# Substitutions in a nanobody designed against a MarR family regulator

The target is a MarR family winged helix-turn-helix transcriptional regulator from Tsukamurella.

Target sequence: MPTENPDEVWSLLVHAVIDSRSDWRRAVVERTGLPFSRLRALKRLDRYGSLTLKELAALADMDAPAATVAVNDLQSRGHVERTVSPEDRRAKVVTITDSGRAVIDAMASVEDPAPPAIRSLPPGELARLAELARALAG

Starting nanobody, numbered sequentially: QVQLQESGGGLVQAGGSLRLSCAASGTIFRIGPAGWYRQAPGKERELVAGINRYGTTFYADSVKSRFTISRDNAKNTVYLQMNSLKPEDTAVYYCAAVLEADLDPEYWGQGTQVTVSS

Computed backbone of the complex, before any changes:
Amino acid sequence: MPTENPDEVWSLLVHAVIDSRSDWRRAVVERTGLPFSRLRALKRLDRYGSLTLKELAALADMDAPAATVAVNDLQSRGHVERTVSPEDRRAKVVTITDSGRAVIDAMASVEDPAPPAIRSLPPGELARLAELARALAG
Amino acid sequence: QVQLQESGGGLVQAGGSLRLSCAASGTIFRIGPAGWYRQAPGKERELVAGINRYGTTFYADSVKSRFTISRDNAKNTVYLQMNSLKPEDTAVYYCAAVLEADLDPEYWGQGTQVTVSS
Repeated sequence: MPTENPDEVWSLLVHAVIDSRSDWRRAVVERTGLPFSRLRALKRLDRYGSLTLKELAALADMDAPAATVAVNDLQSRGHVERTVSPEDRRAKVVTITDSGRAVIDAMASVEDPAPPAIRSLPPGELARLAELARALAG
Repeated sequence: QVQLQESGGGLVQAGGSLRLSCAASGTIFRIGPAGWYRQAPGKERELVAGINRYGTTFYADSVKSRFTISRDNAKNTVYLQMNSLKPEDTAVYYCAAVLEADLDPEYWGQGTQVTVSS
């Protein structure tokens, strides 16, 4: 009697999640004009107000060269600026501008509903999927 | 229900060491950027150390060279090794992290008490 191959099932799940997220990612890029790496940097700056480049790299999931590129790009667009730290005049921090906050607001306005494949599930199948998803989460 | 669980706190003599752990559960996604924060009574919470999936780290000046942040992706866990502990390190230590699923919410643990006696 055939049984499902766990590796194939895993591949199906990974594919389904990535595919269903691609429409939302595209909509966000279209609305903001920025790739997700830039948006992550802006979200961290919005949350913390200002960060050194090293702090930003760590908190926005970048290496140091990528963080430098991201900050230069965002600065050229007017979304961030470099200022002297009020706590240490020799330290420079990156600070989000009102224009950068407007980008975060635009991203937040993009809808992210469950994909049609989930919405069309019969209630029993949706309940079963939820049960399995919780089990996988551990 | 994504949860971060801190452990490893406790009472230790000045000069001693502790290793804090922060394990993620309730998710199939790996921890992305993560950090340790601390809050002493009557003080604001401060970022102590951070690490991301590329190995980029940050340390507050007050703990530099004494604390080491690390991660074990197989266990979905972040660690803070605290050496040469001082009474001023006494605080509740919190883990915070974002998951790699390109997402948004920063999750926080409930905190673990570290007390350094002189």

All structures and binding outcomes here come from computation rather than measurement.

## Phe54, Gly101 and Met103

Applied to the starting nanobody, phenylalanine in place of Tyr54, glycine in place of Ala101 and methionine in place of Leu103 are predicted to favor binding. Neither Ala101 nor Leu103, both in CDR3, holds a lasting contact. Met103 lies against target Phe36, Leu39, Arg40 and Met107, a largely nonpolar patch that plausibly suits its flexible side chain. The backbones of Gly101 and Met103 hydrogen-bond to target Arg25 and Arg44, respectively, while binder Asp102 switches its salt bridge from target Arg25 to Arg21.

In CDR2, Phe54 keeps the tyrosine's contacts with target Asp61 and Met62. The three substitutions share the credit, and this mutant becomes the best design so far.

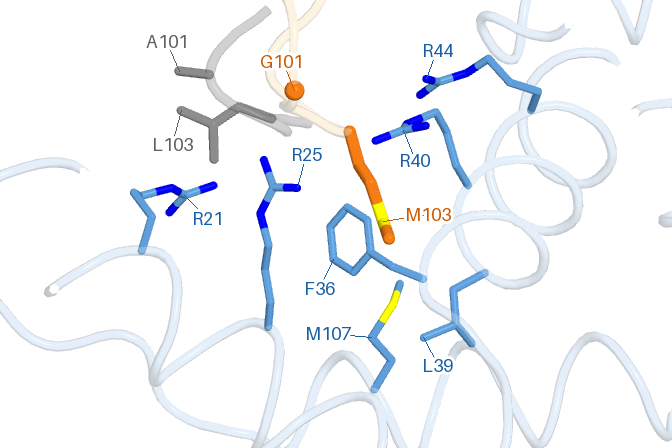
Binder substitutions Met103 and Gly101, with old side chains gray, new ones orange, and target residues including Arg25, Phe36 and Met107 blue. The close-ups each come from a single predicted structure, whose polar contacts are dashed; only those that persist from model to model count as bonds in the text.

## Phe33 and Ile56

Relative to the best design so far, phenylalanine in place of Pro33 and isoleucine in place of Thr56 seem to favor complex formation in the model. In CDR1, Phe33 touches target Ala58 and Leu59, where proline meets Leu59 and Asp61. In CDR2, Ile56 gives up threonine's hydrogen bond to the target Met62 backbone but extends its packing beyond target Ala57 and Ala58 to Lys54 and Asp63. Broader nonpolar contact may outweigh the lost bond. Both substitutions are carried forward.

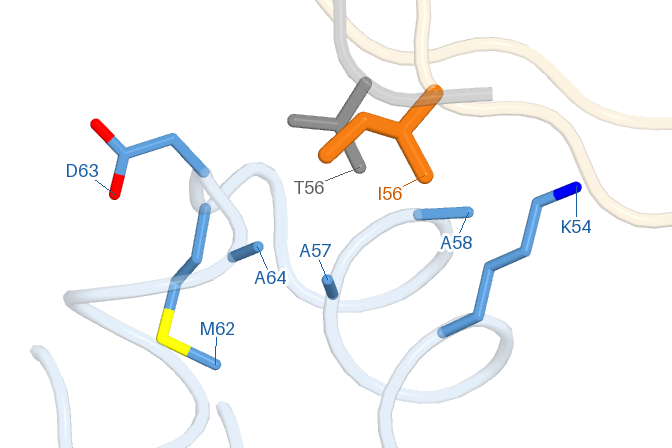
Isoleucine in place of Thr56, with target Lys54, Ala57, Ala58 and Asp63.

## Gln29 and Asp103

Glutamine in place of Phe29 and aspartate in place of Met103, compared with the best design so far, are predicted to reduce affinity. Gln29 loses CDR1's contact with target Ile18. Asp103 forms salt bridges to target Arg25 and Arg40 but abandons methionine's extensive packing. Charge pairing apparently cannot repay the hydrophobic contact lost at the two sites, and the mutant is set aside.

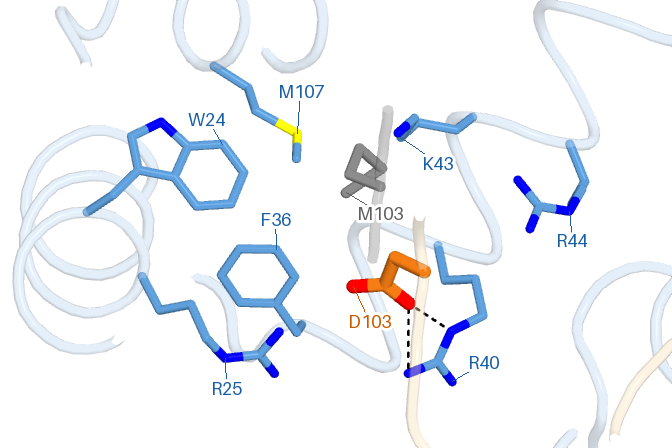
Aspartate in place of Met103, with target Arg25, Phe36 and Arg40.

## Met33 and Leu101

The mutant with methionine in place of Phe33 and leucine in place of Gly101 underperforms the best design so far in predicted binding. Met33 still reaches target Leu59 but loses Ala58. Leu101 only grazes target Val17, Arg21 and Arg25, without glycine's backbone hydrogen bond to Arg25. Its added bulk seems to buy little, and neither substitution is kept.

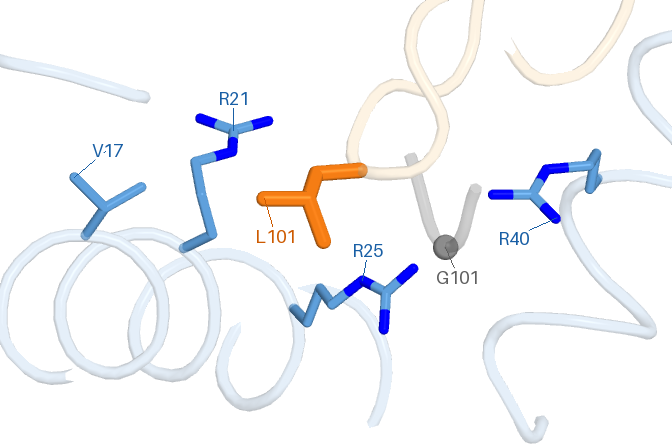
Leucine in place of Gly101, with target Val17, Arg21 and Arg25.

## Ile26 and Lys52

With isoleucine in place of Gly26 and lysine in place of Asn52, predicted binding deteriorates sharply. Gly26 in CDR1 has no stable partner, whereas Asn52 in CDR2 hydrogen-bonds to the target backbone at Ala57 and Met62. Lysine may be too long to reproduce those bonds, although the mutant cannot be placed reliably on the target. It is discarded.

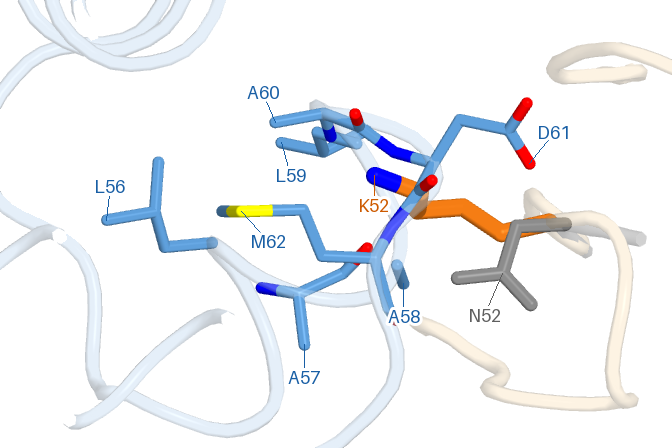
Lysine in place of Asn52, laid onto the earlier design's pose beside target Ala57, Asp61 and Met62.

## Asn32 and Glu104

Owing to asparagine in place of Gly32 and glutamate in place of Asp104, the modelled complex weakens greatly. In CDR1, Asn32 rests against target Asp61, which glycine only brushes. In CDR3, the longer acid moves its salt bridge from target Lys43 to Arg44. These contacts do not explain so large a loss. The pair is dropped.

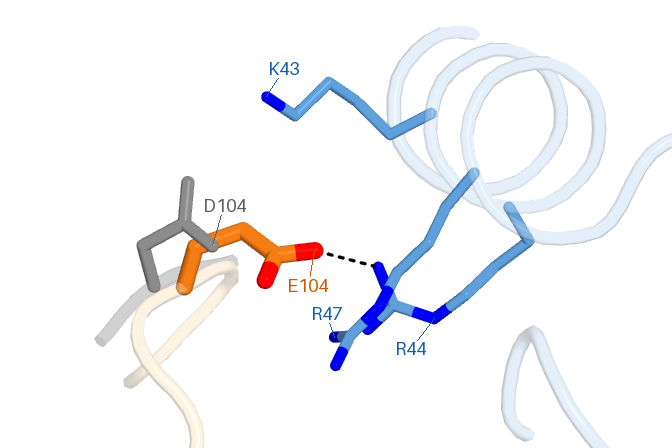
Glutamate in place of Asp104, with target Lys43, Arg44 and Arg47.

## Leu54 and Leu103

Applied to the best design so far, leucine in place of both Phe54 and Met103 strongly disfavors predicted binding. Phe54 covers target loop residues Asp61 to Asp63, and Met103 occupies the patch around target Phe36. The mutant has no dependable binding geometry and is not retained. Hydrophobicity alone appears insufficient at one or both sites, where shape and reach may also matter.

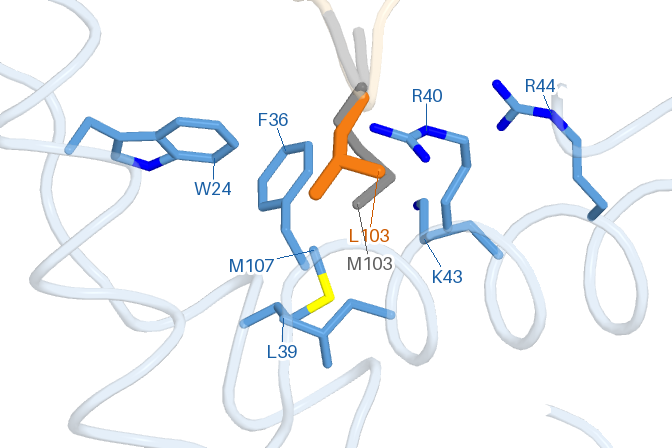
Leucine in place of Met103, with target Phe36, Leu39 and Met107.

## Arg32, Gln52 and Lys56

Arginine in place of Gly32, glutamine in place of Asn52 and lysine in place of Ile56 seem to disfavor complex formation heavily in the model. The original residues all meet the target between Lys54 and Asp63. Longer side chains could crowd this stretch despite its acidic groups, but their placement is uncertain. The best design so far stands.

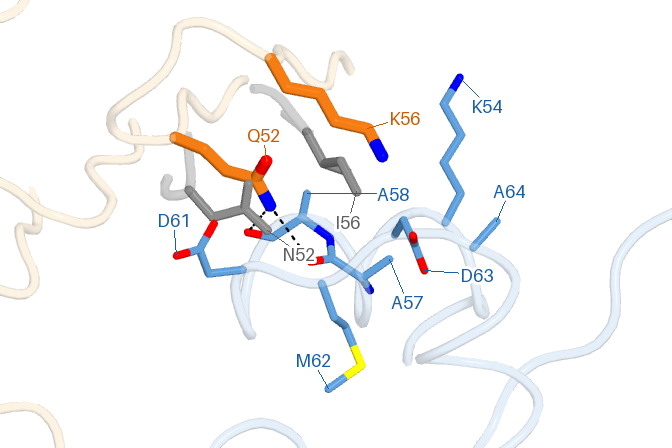
Binder substitutions Gln52 and Lys56, with target Ala57, Ala58, Asp61 and Asp63.

## Trp29 and His33

Tryptophan in place of Phe29 and histidine in place of Phe33 are predicted to reduce affinity greatly. The phenylalanines contact nonpolar target residues: Ile18 for the first, Ala58 and Leu59 for the second. A larger or more polar ring may fit these poorly, though no trustworthy arrangement emerges to show it. Both phenylalanines stay.

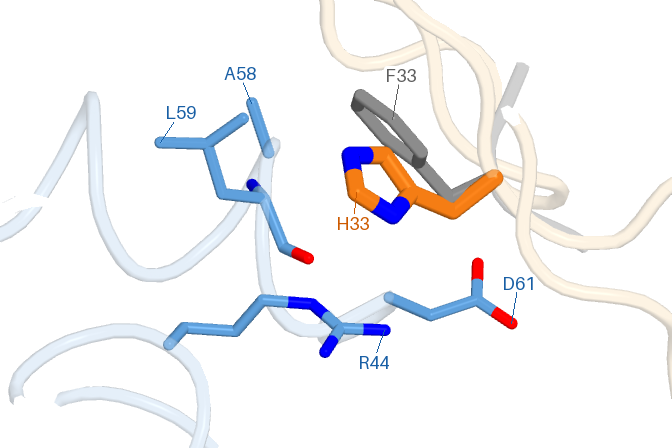
Histidine in place of Phe33, with target Ala58 and Leu59.

## Asp101 and Asn104

The mutant with aspartate in place of Gly101 and asparagine in place of Asp104 falls far below the best design so far in predicted binding. Asp101 keeps the backbone hydrogen bond to target Arg25 and adds a salt bridge to it, but neutral Asn104 loses the bridge to target Lys43. Binder Phe29 and Ile56 also shed packing. The new ion pair apparently fails to compensate, and the mutant is set aside.

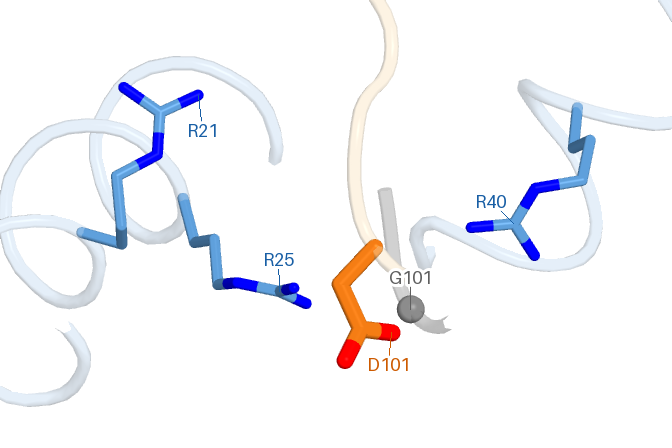
Aspartate in place of Gly101, with target Arg21, Arg25 and Arg40.

## Trp102 and Gln104

With tryptophan in place of Asp102 and glutamine in place of Asp104, computed binding deteriorates. Asp102 only skims target Arg21, Phe36 and Arg40, while Trp102 settles against target Ile18. However, Gln104 forfeits the salt bridge to target Lys43, and the nanobody shifts, losing contacts that its Ile28, Phe29 and Gly101 make. These losses probably outweigh the gain. Neither substitution is kept.

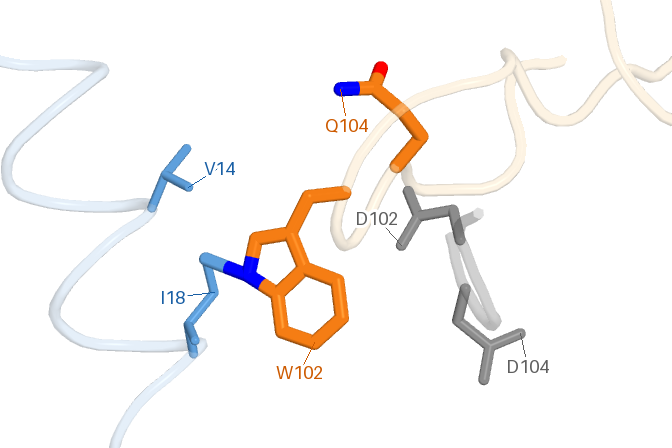
Binder substitutions Trp102 and Gln104, with target Val14 and Ile18 and the old binder laid onto the new pose.

## Thr56, Ser57 and Gly100

Owing to threonine in place of Ile56, serine in place of Thr57 and glycine in place of Glu100, the predicted complex weakens markedly. Thr56 retains target Lys54 and Ala58 but loses Ala57 and Asp63. Binder Ser57 remains peripheral, and Gly100 loses a faint contact with target Asp61. Reduced packing and a looser CDR3 may both contribute. The mutant is discarded.

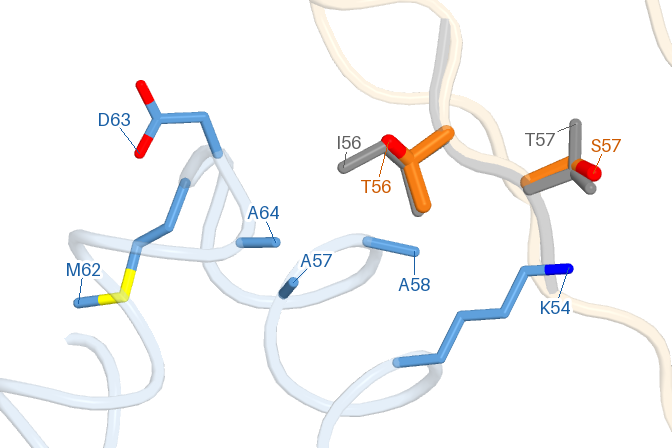
Binder substitutions Thr56 and Ser57, with target Lys54, Ala57, Ala58 and Asp63.

## Arg28 and Gly102

Applied to the best design so far, arginine in place of Ile28 and glycine in place of Asp102 favor predicted binding. In CDR1, Arg28 preserves contact with target Trp10, though not Val14. Aspartate's glancing contacts give way to backbone hydrogen bonds from both Gly102 and Gly101 to target Arg40. Adjacent glycines may let CDR3 approach this arginine more closely, but the effect of Arg28 cannot be separated. This mutant becomes the best design so far.

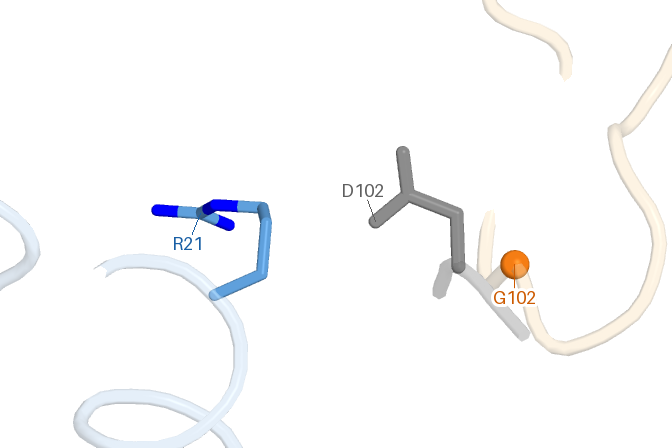
Glycine in place of Asp102, with target Arg21.

## Thr52 and Tyr54

Relative to that design, threonine in place of Asn52 and tyrosine in place of Phe54 seem to disfavor modelled complex formation severely. Threonine may fall short of the target backbone groups that asparagine bonds to, and tyrosine returns a hydroxyl to the ring beside target Asp61 to Asp63. Without a reliable structure, the cause remains unresolved. The pair is dropped.

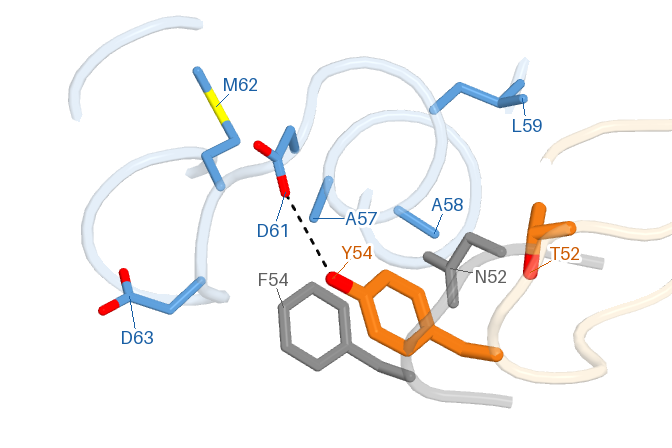
Binder substitutions Thr52 and Tyr54, with target Ala57, Asp61, Met62 and Asp63.

## Tyr53 and Met101

The mutant with tyrosine in place of Arg53 and methionine in place of Gly101 is expected to underperform the best design so far. In CDR2, Tyr53 keeps the backbone hydrogen bond to target Asp61 but loses arginine's packing and salt bridge there. Met101 bonds to target Arg25 but no longer to Arg40. New contacts from binder Glu100 and Asp104 appear not to make up the difference, and neither substitution is kept.

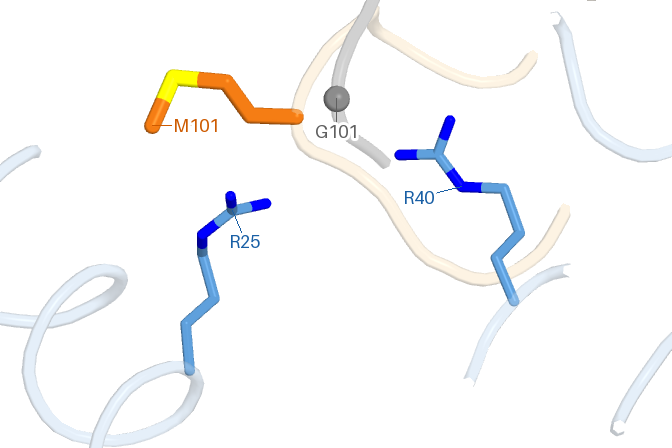
Methionine in place of Gly101, with target Arg25 and Arg40.

## What the target wants from a binder

The best design overall carries Arg28, Phe33, Phe54, Ile56, Gly101, Gly102 and Met103. It is predicted to bind far better than the starting nanobody, through a confidently modelled interface.

Final sequence: QVQLQESGGGLVQAGGSLRLSCAASGTRFRIGFAGWYRQAPGKERELVAGINRFGITFYADSVKSRFTISRDNAKNTVYLQMNSLKPEDTAVYYCAAVLEGGMDPEYWGQGTQVTVSS

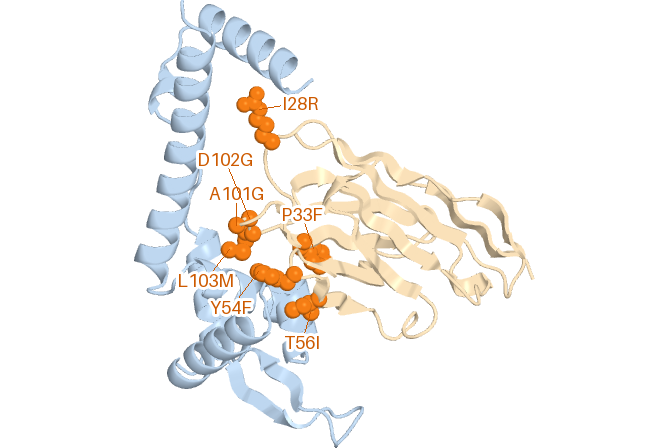
The final complex, with the target pale blue, the binder pale orange and side chains that differ from the start as orange spheres.

Along target Lys54 to Asp63, the predictions favor a binder that combines nonpolar packing with precise polar contacts: phenylalanines at 33 and 54, isoleucine at 56, asparagine at 52 to bond to the backbone, and arginine at 53 to pair with target Asp61.

In CDR3, they favor glycines at 101 and 102, presenting backbone to target Arg25 and Arg40, methionine at 103 for the patch around target Phe36, and aspartate at 104 opposite target Lys43. In CDR1, arginine at 28 is accommodated against target Trp10.

Every mutant combines substitutions, so these individual preferences are inferences. With that limit, the predictions argue against replacing binder Asn52 or Asp104, enlarging Gly101, or trading hydrophobic packing for extra salt bridges.